Student: The target is a tetratricopeptide repeat protein from Bacteroidaceae.

Target sequence: MYLPAQDYENEGNFDDAFSWYNKAAMQGLADGINNVAMYYLEGLVVTLDVDKTINLLESIADKIPVAKINLACIYLEEKGCPQDSEKGMELLRHAVSGEGPAAFTIGKIHLGGMYGAPVDYKIAIKWFEKAYALEIYENVEILCDFYEGLYSRKVKNREKYKLWSDIRKDIAARKSDLYFQVLLTCR

Starting minibinder: SYRGFSPEFKAQHRKNRAKLRKLLKAYYKAKDAGTPESKKEAAKLLAQIEELEQIIAKKIFEAGPYVR

Modelled complex:
Amino acid sequence: MYLPAQDYENEGNFDDAFSWYNKAAMQGLADGINNVAMYYLEGLVVTLDVDKTINLLESIADKIPVAKINLACIYLEEKGCPQDSEKGMELLRHAVSGEGPAAFTIGKIHLGGMYGAPVDYKIAIKWFEKAYALEIYENVEILCDFYEGLYSRKVKNREKYKLWSDIRKDIAARKSDLYFQVLLTCR
Amino acid sequence: SYRGFSPEFKAQHRKNRAKLRKLLKAYYKAKDAGTPESKKEAAKLLAQIEELEQIIAKKIFEAGPYVR
């Protein structure tokens, strides 16, 4: 029953999406609990409740690394709780050991200079490359842009641009869905 | 699972990248000309480029620190 919830969200039908996520959460499914927590975090469909968000995420943090990532972001943004950037970053680092989304989030933090981190494009690139190694492919365009010199001329690198441009071409061409489906979905 | 960037973000990002490429092309043309007038134009273009780069970085971050 999870498939209809994502379709409802893409259509902006958040009430029906929440109903499906809540049903999954009541069955103890970790992905359902994570999505219900995000609704409480944003006050979407339900009244905003950060304490409930934290309790829900903590109940599944050892089951899915996604919950650690979201919990870390709550501490980093000071959203309804005392800010603890050190705790937030520690949670992200613990989530990274097998999860591309955590590496991608750390890269974005250094790209934007958020949460006390200075803007550092070289560090952001390092984390985006780690996220790719952990099968996050949506940042490949960002890596190409960096090495082309589009966002900062200081990180321009013709050899790296060639490498990542070839990777981008392989992803875009996707004439063998089986190869990319194994890389993108079977984890 | 990770949901990635929205179609709305992707569409806006393509427009911003295209604008940035046009500004960079004009910037290097003005920089290479080397006259006092073209140096003033290059400085104006560089300011616009840096502003757009900051906008793009902010939008990439805003595309979601949270995983759903």
């Amino acid at each position: 029953m999870y498939l209809p919830a994502q379709d409802y969200e893409n259509e902006g039908n958040f009430d029906d999406a929440f109903s499906w996520y809540n049903k999954a959460a009541m069955q103890g499914l970790a992905d359902g609990i994570n999505n219900v927590a995000m609704y409480y975090l944003e006050g979407l469909v339900v009244t905003l409740d950060v304490d409930k968000t934290i309790n829900l995420l903590e109940s599944i943090a050892d089951k899915i690394p996604v919950a650690k990532i979201n919990l870390a972001c709550i501490y980093l943004e000071e959203k309804g709780c005392p800010q603890d950037s050190e705790k937030g970053m520690e949670l992200l680092r613990h989530a990274v050991s097998g999860e591309g989304p955590a590496a991608f989030t750390i890269g974005k933090i250094h790209l934007g200079g958020m949460y006390g981190a200075p803007v550092d494009y070289k560090i952001a690139i390092k984390w985006f490359e780690k996220a790719y190694a952990l099968e996050i492919y949506e940042n490949v365009e960002i890596l190409c842009d960096f090495y082309e010199g589009l966002y900062s001329r200081k990180v321009k690198n013709r050899e790296k641009y060639k490498l990542w441009s070839d990777i981008r071409k392989d992803i875009a061409a996707r004439k063998s869905d089986l190869y990319f489906q194994v890389l993108l979905t079977c984890r | 699972s990770y949901r990635g960037f929205s179609p709305e973000f992707k569409a806006q990002h393509r427009k911003n990248r295209a604008k940035l490429r046009k500004l960079l092309k004009a910037y290097y043309k003005a920089k290479d000309a080397g006259t006092p007038e073209s140096k003033k134009e290059a400085a104006k273009l560089l300011a616009q480029i840096e502003e757009l780069e900051q906008i793009i970085a902010k939008k990439i971050f805003e595309a979601g620190p949270y995983v759903r």

Tutor: Every structure and binding outcome discussed here is a computed prediction rather than a measurement.

Student: Would Tyr28Leu with Leu46Pro make the binder better?

Tutor: Probably not; it looks worse. Tyr28, in the binder's first helix, and Leu46, in its second, both only graze the target's Arg153. The variant cannot be placed reliably, so its contacts are unknown. Proline may disrupt the helix, but this pair does not separate the two effects.

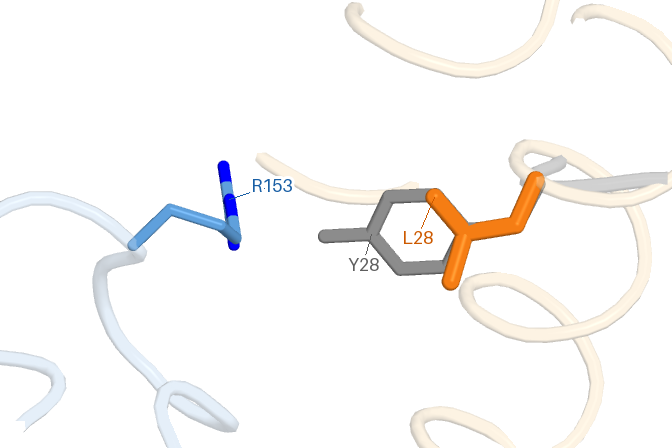
Tyr28Leu overlaid on the earlier pose, with the old side chain gray, the new one orange and target Arg153 blue. In every panel, a dashed line is a polar contact in that particular model; the description keeps to bonds found in a majority of the models.

Student: Describe the consequence of Phe61Glu with Tyr66Ile.

Tutor: Decline, and the predicted drop is large. Phe61, in the second helix, lies against the target's Lys108, Met114 and Tyr115. Tyr66, in the binder's tail, rests on target Leu41, Asn70 and Cys73 and hydrogen-bonds to Glu77. No dependable pose emerges without these rings, perhaps because they anchor this end of the binder.

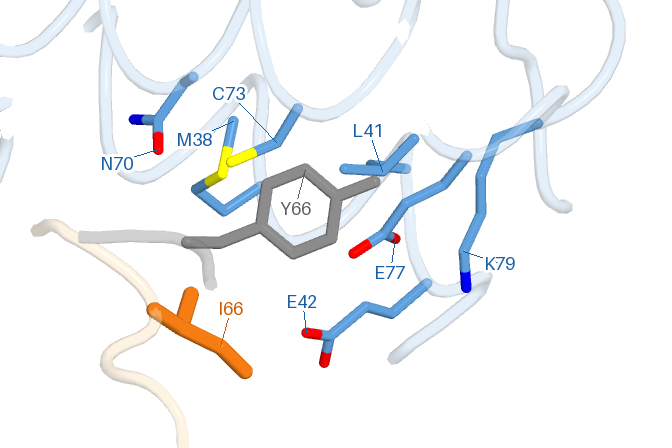
Tyr66Ile among target residues including Leu41, Asn70, Cys73 and Glu77.

Student: Explain what Tyr66Glu does to binding.

Tutor: It is predicted to impair binding, and it leaves the pose uncertain. Glutamate lacks the ring that covers the target's Leu41 and Cys73, and would bring a negative charge near Glu77. The site seems to suit an aromatic residue that can donate a hydrogen bond.

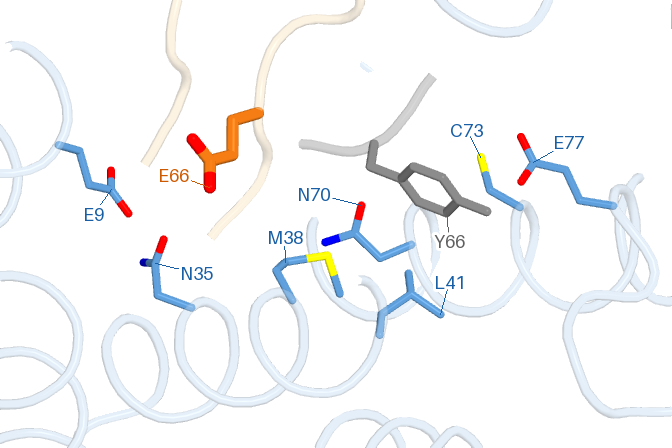
Tyr66Glu overlaid on the earlier pose, near target Leu41, Asn70, Cys73 and Glu77.

Student: Is binding lower or higher after Tyr28Met?

Tutor: Lower, by prediction, with no trustworthy placement of the binder. Methionine generally suits helices, and the tyrosine's faint contact with target Arg153 does not explain the loss. The starting design remains the current lead.

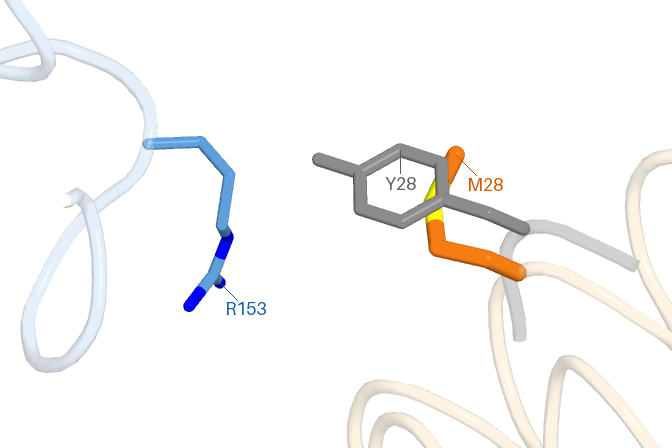
Tyr28Met beside target Arg153.

Student: True or false: Gly4Tyr strengthens binding.

Tutor: True, predicted binding improves, and this variant becomes the current lead. Gly4, in the binder's opening loop, hardly reaches the target's Glu138. Tyrosine settles against target Pro101, Phe104 and Glu138, while its backbone hydrogen-bonds to Lys108. The binder's Tyr2 leaves Pro101, Phe104 and Ile136 for the target's Asp31 and Val66. The new ring probably helps by covering a largely nonpolar patch that glycine cannot reach.

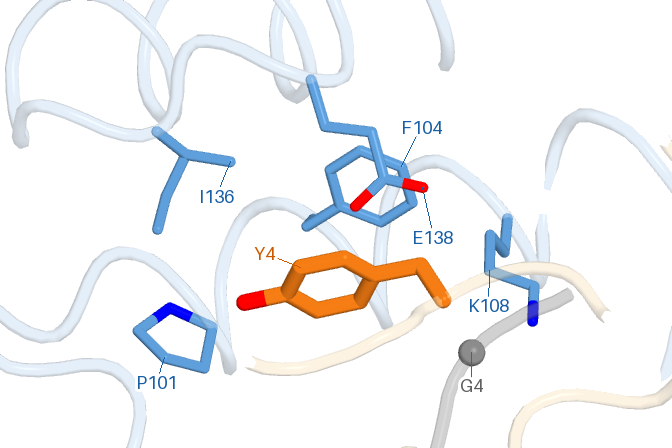
Gly4Tyr near target Pro101, Phe104, Lys108 and Glu138, with the old binder overlaid on the new pose.

Student: Would Glu53Gln make the binder better?

Tutor: Probably, yes, and it joins Tyr4 in the current lead. Glu53, in the second helix, forms a salt bridge with the target's Arg153. Glutamine instead hydrogen-bonds to the backbone of target Leu150 and Tyr151 and leans on Tyr151. Its amide can donate hydrogen bonds, as a carboxylate cannot, which may suit this target loop better than the charge pair.

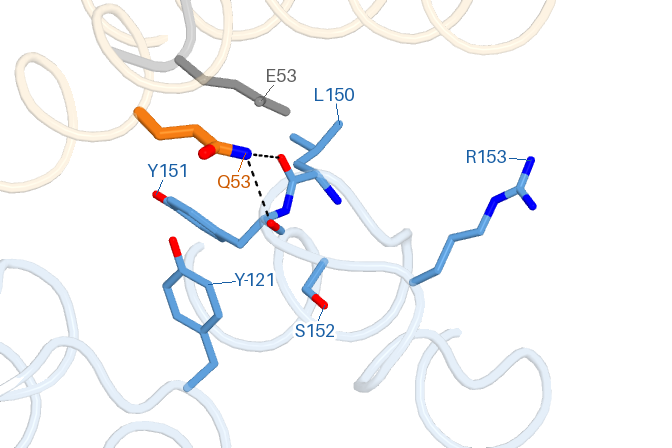
Glu53Gln beside target Leu150, Tyr151 and Arg153.

Student: Give me a verdict on the effect of Phe5Tyr.

Tutor: Decline is the prediction. Phe5, in the opening loop, sits against the target's Glu138, whereas tyrosine merely skims target Phe104. The added hydroxyl may keep the ring from seating as closely.

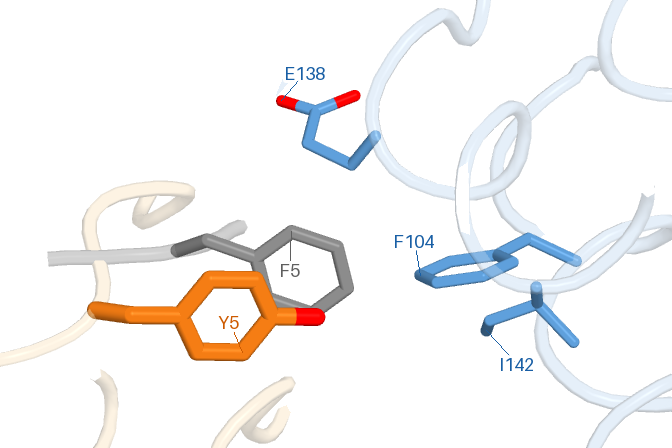
Phe5Tyr near target Phe104, Glu138 and Ile142.

Student: What does Lys58Arg do to binding?

Tutor: It leaves predicted binding about the same, so the current lead keeps lysine. Both side chains only brush the target's Met114 from the second helix. Exchanging positive residues at the fringe of the interface seems to matter little.

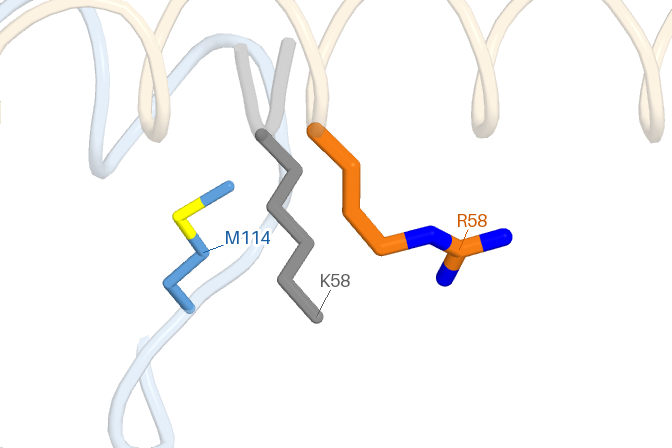
Lys58Arg beside target Met114.

Student: Is binding lower or higher after Phe5Asn with His13Leu?

Tutor: It is expected to be lower. Asn5 replaces the ring's packing against target Glu138 with a hydrogen bond. His13, in the first helix, lightly touches target Asp145, while leucine finds no lasting partner. The binder's Arg17 also loses its salt bridge to target Glu141. A preference for a nonpolar ring at position 5 would fit Phe5Tyr too, but either substitution could be responsible here.

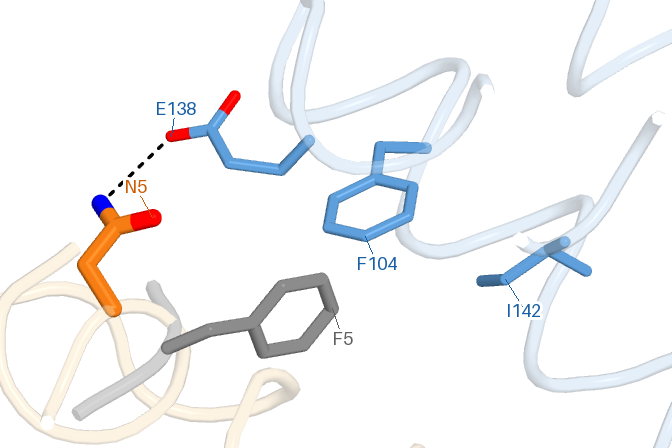
Phe5Asn near target Phe104, Glu138 and Ile142.

Student: True or false: Tyr4Leu with Ala57Val strengthens binding.

Tutor: False; modelled binding gets weaker. Leu4 still meets the target's Phe104 and Ile136, but trades packing against Glu138 for a backbone hydrogen bond. In the second helix, Val57 keeps alanine's contact with target Leu111 and adds Tyr121 and Tyr151. Meanwhile, the binder's Arg17 and Leu24 come off target Leu150. Valine's bulk may displace the helices, or the missing ring may be the cost.

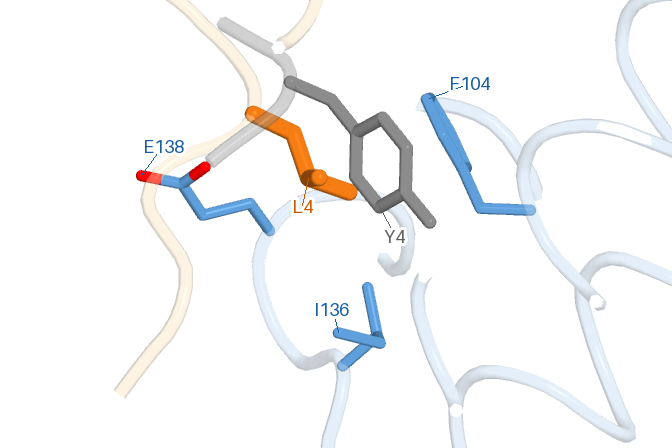
Tyr4Leu near target Phe104, Ile136 and Glu138, with the old binder overlaid on the new pose.

Student: Would Leu24Thr with Gln54Ala make the binder better?

Tutor: Probably not; it looks worse. Leu24, in the first helix, presses on the target's Leu150, while Gln54, in the second, just reaches target Gly112 and Val119. Neither replacement holds a contact. Losing the nonpolar leucine pairing is the likelier cause, though it is not isolated.

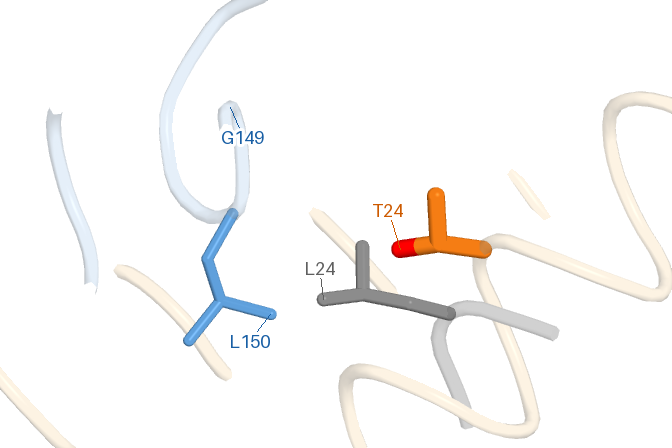
Leu24Thr beside target Gly149 and Leu150.

Student: Sum up the effect of Arg3Leu.

Tutor: Decline, according to the prediction. In the opening loop, arginine grazes the target's Gln6 and leucine grazes its Glu138, which explains little. The binder's neighboring Tyr4 stops packing against Glu138, so the effect may be indirect.

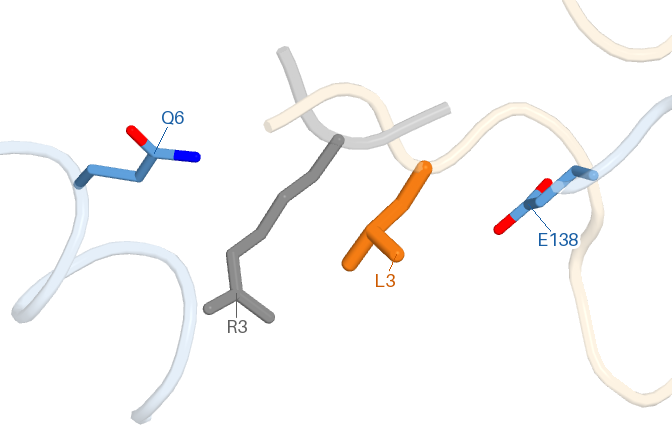
Arg3Leu with target Gln6 and Glu138.

Student: Explain what Phe61Leu does to binding.

Tutor: It impairs computed binding. Phenylalanine spans the target's Lys108, Met114 and Tyr115, and its backbone hydrogen-bonds to Lys108. Leucine retains only Met114. The pose shifts, and the binder's Ala57 leaves target Leu111. Being nonpolar is apparently not enough here; the site seems to need the breadth of a ring.

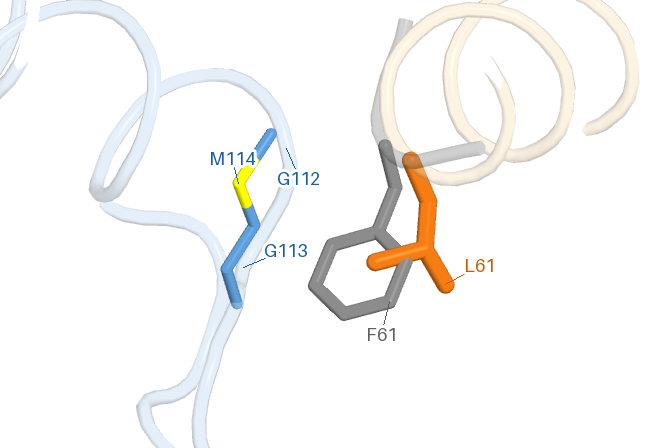
Phe61Leu near target Gly112, Gly113 and Met114, with the old binder overlaid on the new pose.

Student: Is binding lower or higher after Lys10Tyr with Pro65Leu?

Tutor: Higher, by prediction, and both enter the current lead. In the first helix, Lys10 has no stable partner, and tyrosine only brushes the target's Glu138. In the tail, Pro65 scarcely meets target Asn70 and Lys108, whereas leucine nestles against Cys73 and Glu77. The binder's Tyr66 also gains a hydrogen bond to the backbone of Cys73. A closer-fitting tail is a plausible explanation, but neither substitution can be credited alone.

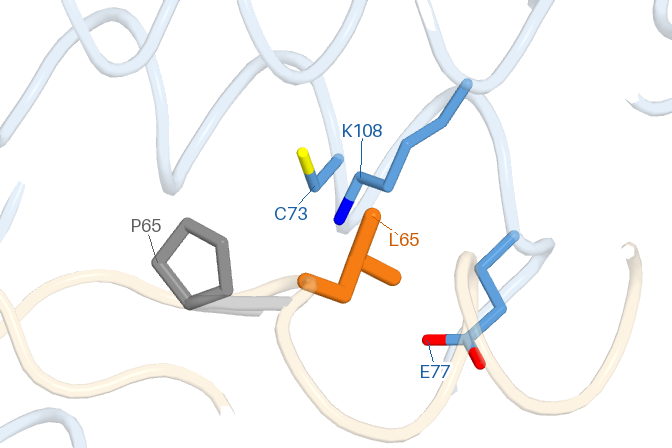
Pro65Leu near target Cys73, Glu77 and Lys108, with the old binder overlaid on the new pose.

Student: True or false: Leu20Lys with Leu24Ile strengthens binding.

Tutor: False; predicted binding weakens. Both leucines reach from the first helix onto the target's Leu150. Lys20 keeps that contact and hydrogen-bonds to the backbone of Leu150, but Ile24 hardly reaches it. The binder's Gln53 loses its hydrogen bonds to the same target loop. Lysine may compete with Gln53, or isoleucine's different branching may loosen the fit.

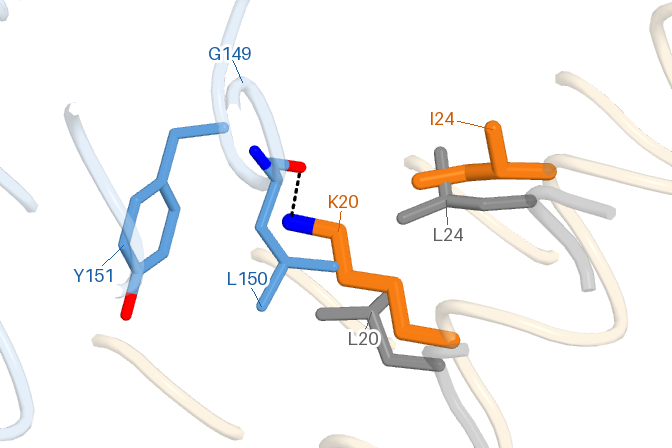
Leu20Lys and Leu24Ile beside target Gly149, Leu150 and Tyr151.

Student: Would Ile56Phe make the binder better?

Tutor: Probably not; it looks worse. Ile56, in the second helix, only skims the target's Tyr151, and phenylalanine packs against it more fully. However, the binder's Tyr66 loses its hydrogen bond to target Glu77. The extra bulk may improve a local contact at the expense of the fit elsewhere.

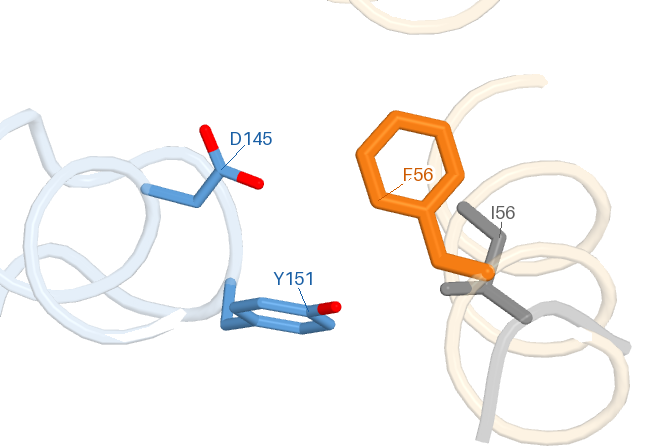
Ile56Phe near target Asp145 and Tyr151.

Student: What is the consequence of Tyr10Lys with Arg17Gln?

Tutor: None, essentially, in predicted binding, so the current lead stays. Position 10 trades a glancing contact with target Glu138 for a place near the like-charged Lys175. In the first helix, Gln17 replaces arginine's salt bridges to target Glu141 and Asp145 with hydrogen bonds, still meets Leu150, and removes a positive charge near target Arg168. These gains and losses may cancel.

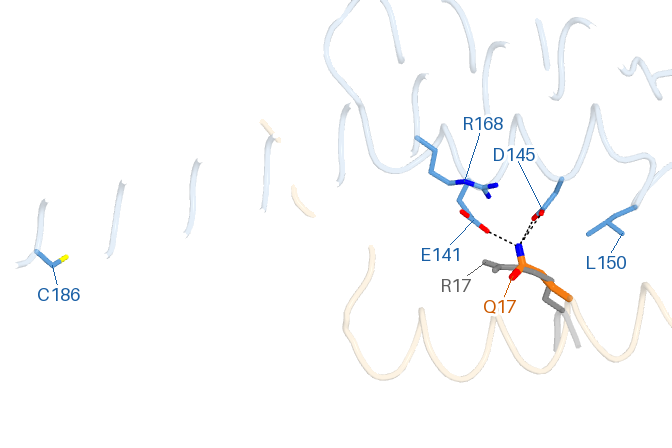
Arg17Gln near target Glu141, Asp145, Leu150 and Arg168.

Student: Which design comes out best overall?

Tutor: The one carrying Gly4Tyr, Lys10Tyr, Glu53Gln and Pro65Leu. It is predicted to be far better than the start, with a confidently modelled interface.

Its sequence is: SYRYFSPEFYAQHRKNRAKLRKLLKAYYKAKDAGTPESKKEAAKLLAQIEELQQIIAKKIFEAGLYVR

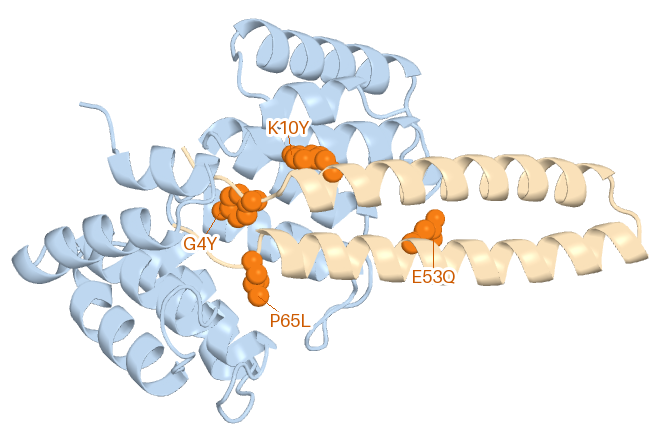
The final complex, with the target pale blue, the binder pale orange and side chains that differ from the start as orange spheres.

Student: What does this target want from a binder?

Tutor: The predictions favor aromatic rings near both ends of the binder. Tyr4 and Phe5 cover the target's patch around Phe104, Ile136 and Glu138. Phe61 spans target Lys108, Met114 and Tyr115, and Tyr66 combines packing around target Cys73 with a hydrogen bond to Glu77. Leu65 adds packing beside it, though its benefit is seen only together with Tyr10.

Between those ends, they favor leucines at binder positions 20 and 24 against target Leu150, and a neutral amide at 53 to bond with that loop's backbone. Binder position 17 faces the target's Glu141 and Asp145, where a hydrogen-bond donor seems to serve, charged or not.

They disfavor swapping the rings at 61 and 66 for aliphatic or acidic side chains, making Phe5 more polar, and adding bulk at 56 or possibly 57. They also favor keeping Arg3 and Tyr28, whose replacement lowers predicted binding even when their contacts look faint.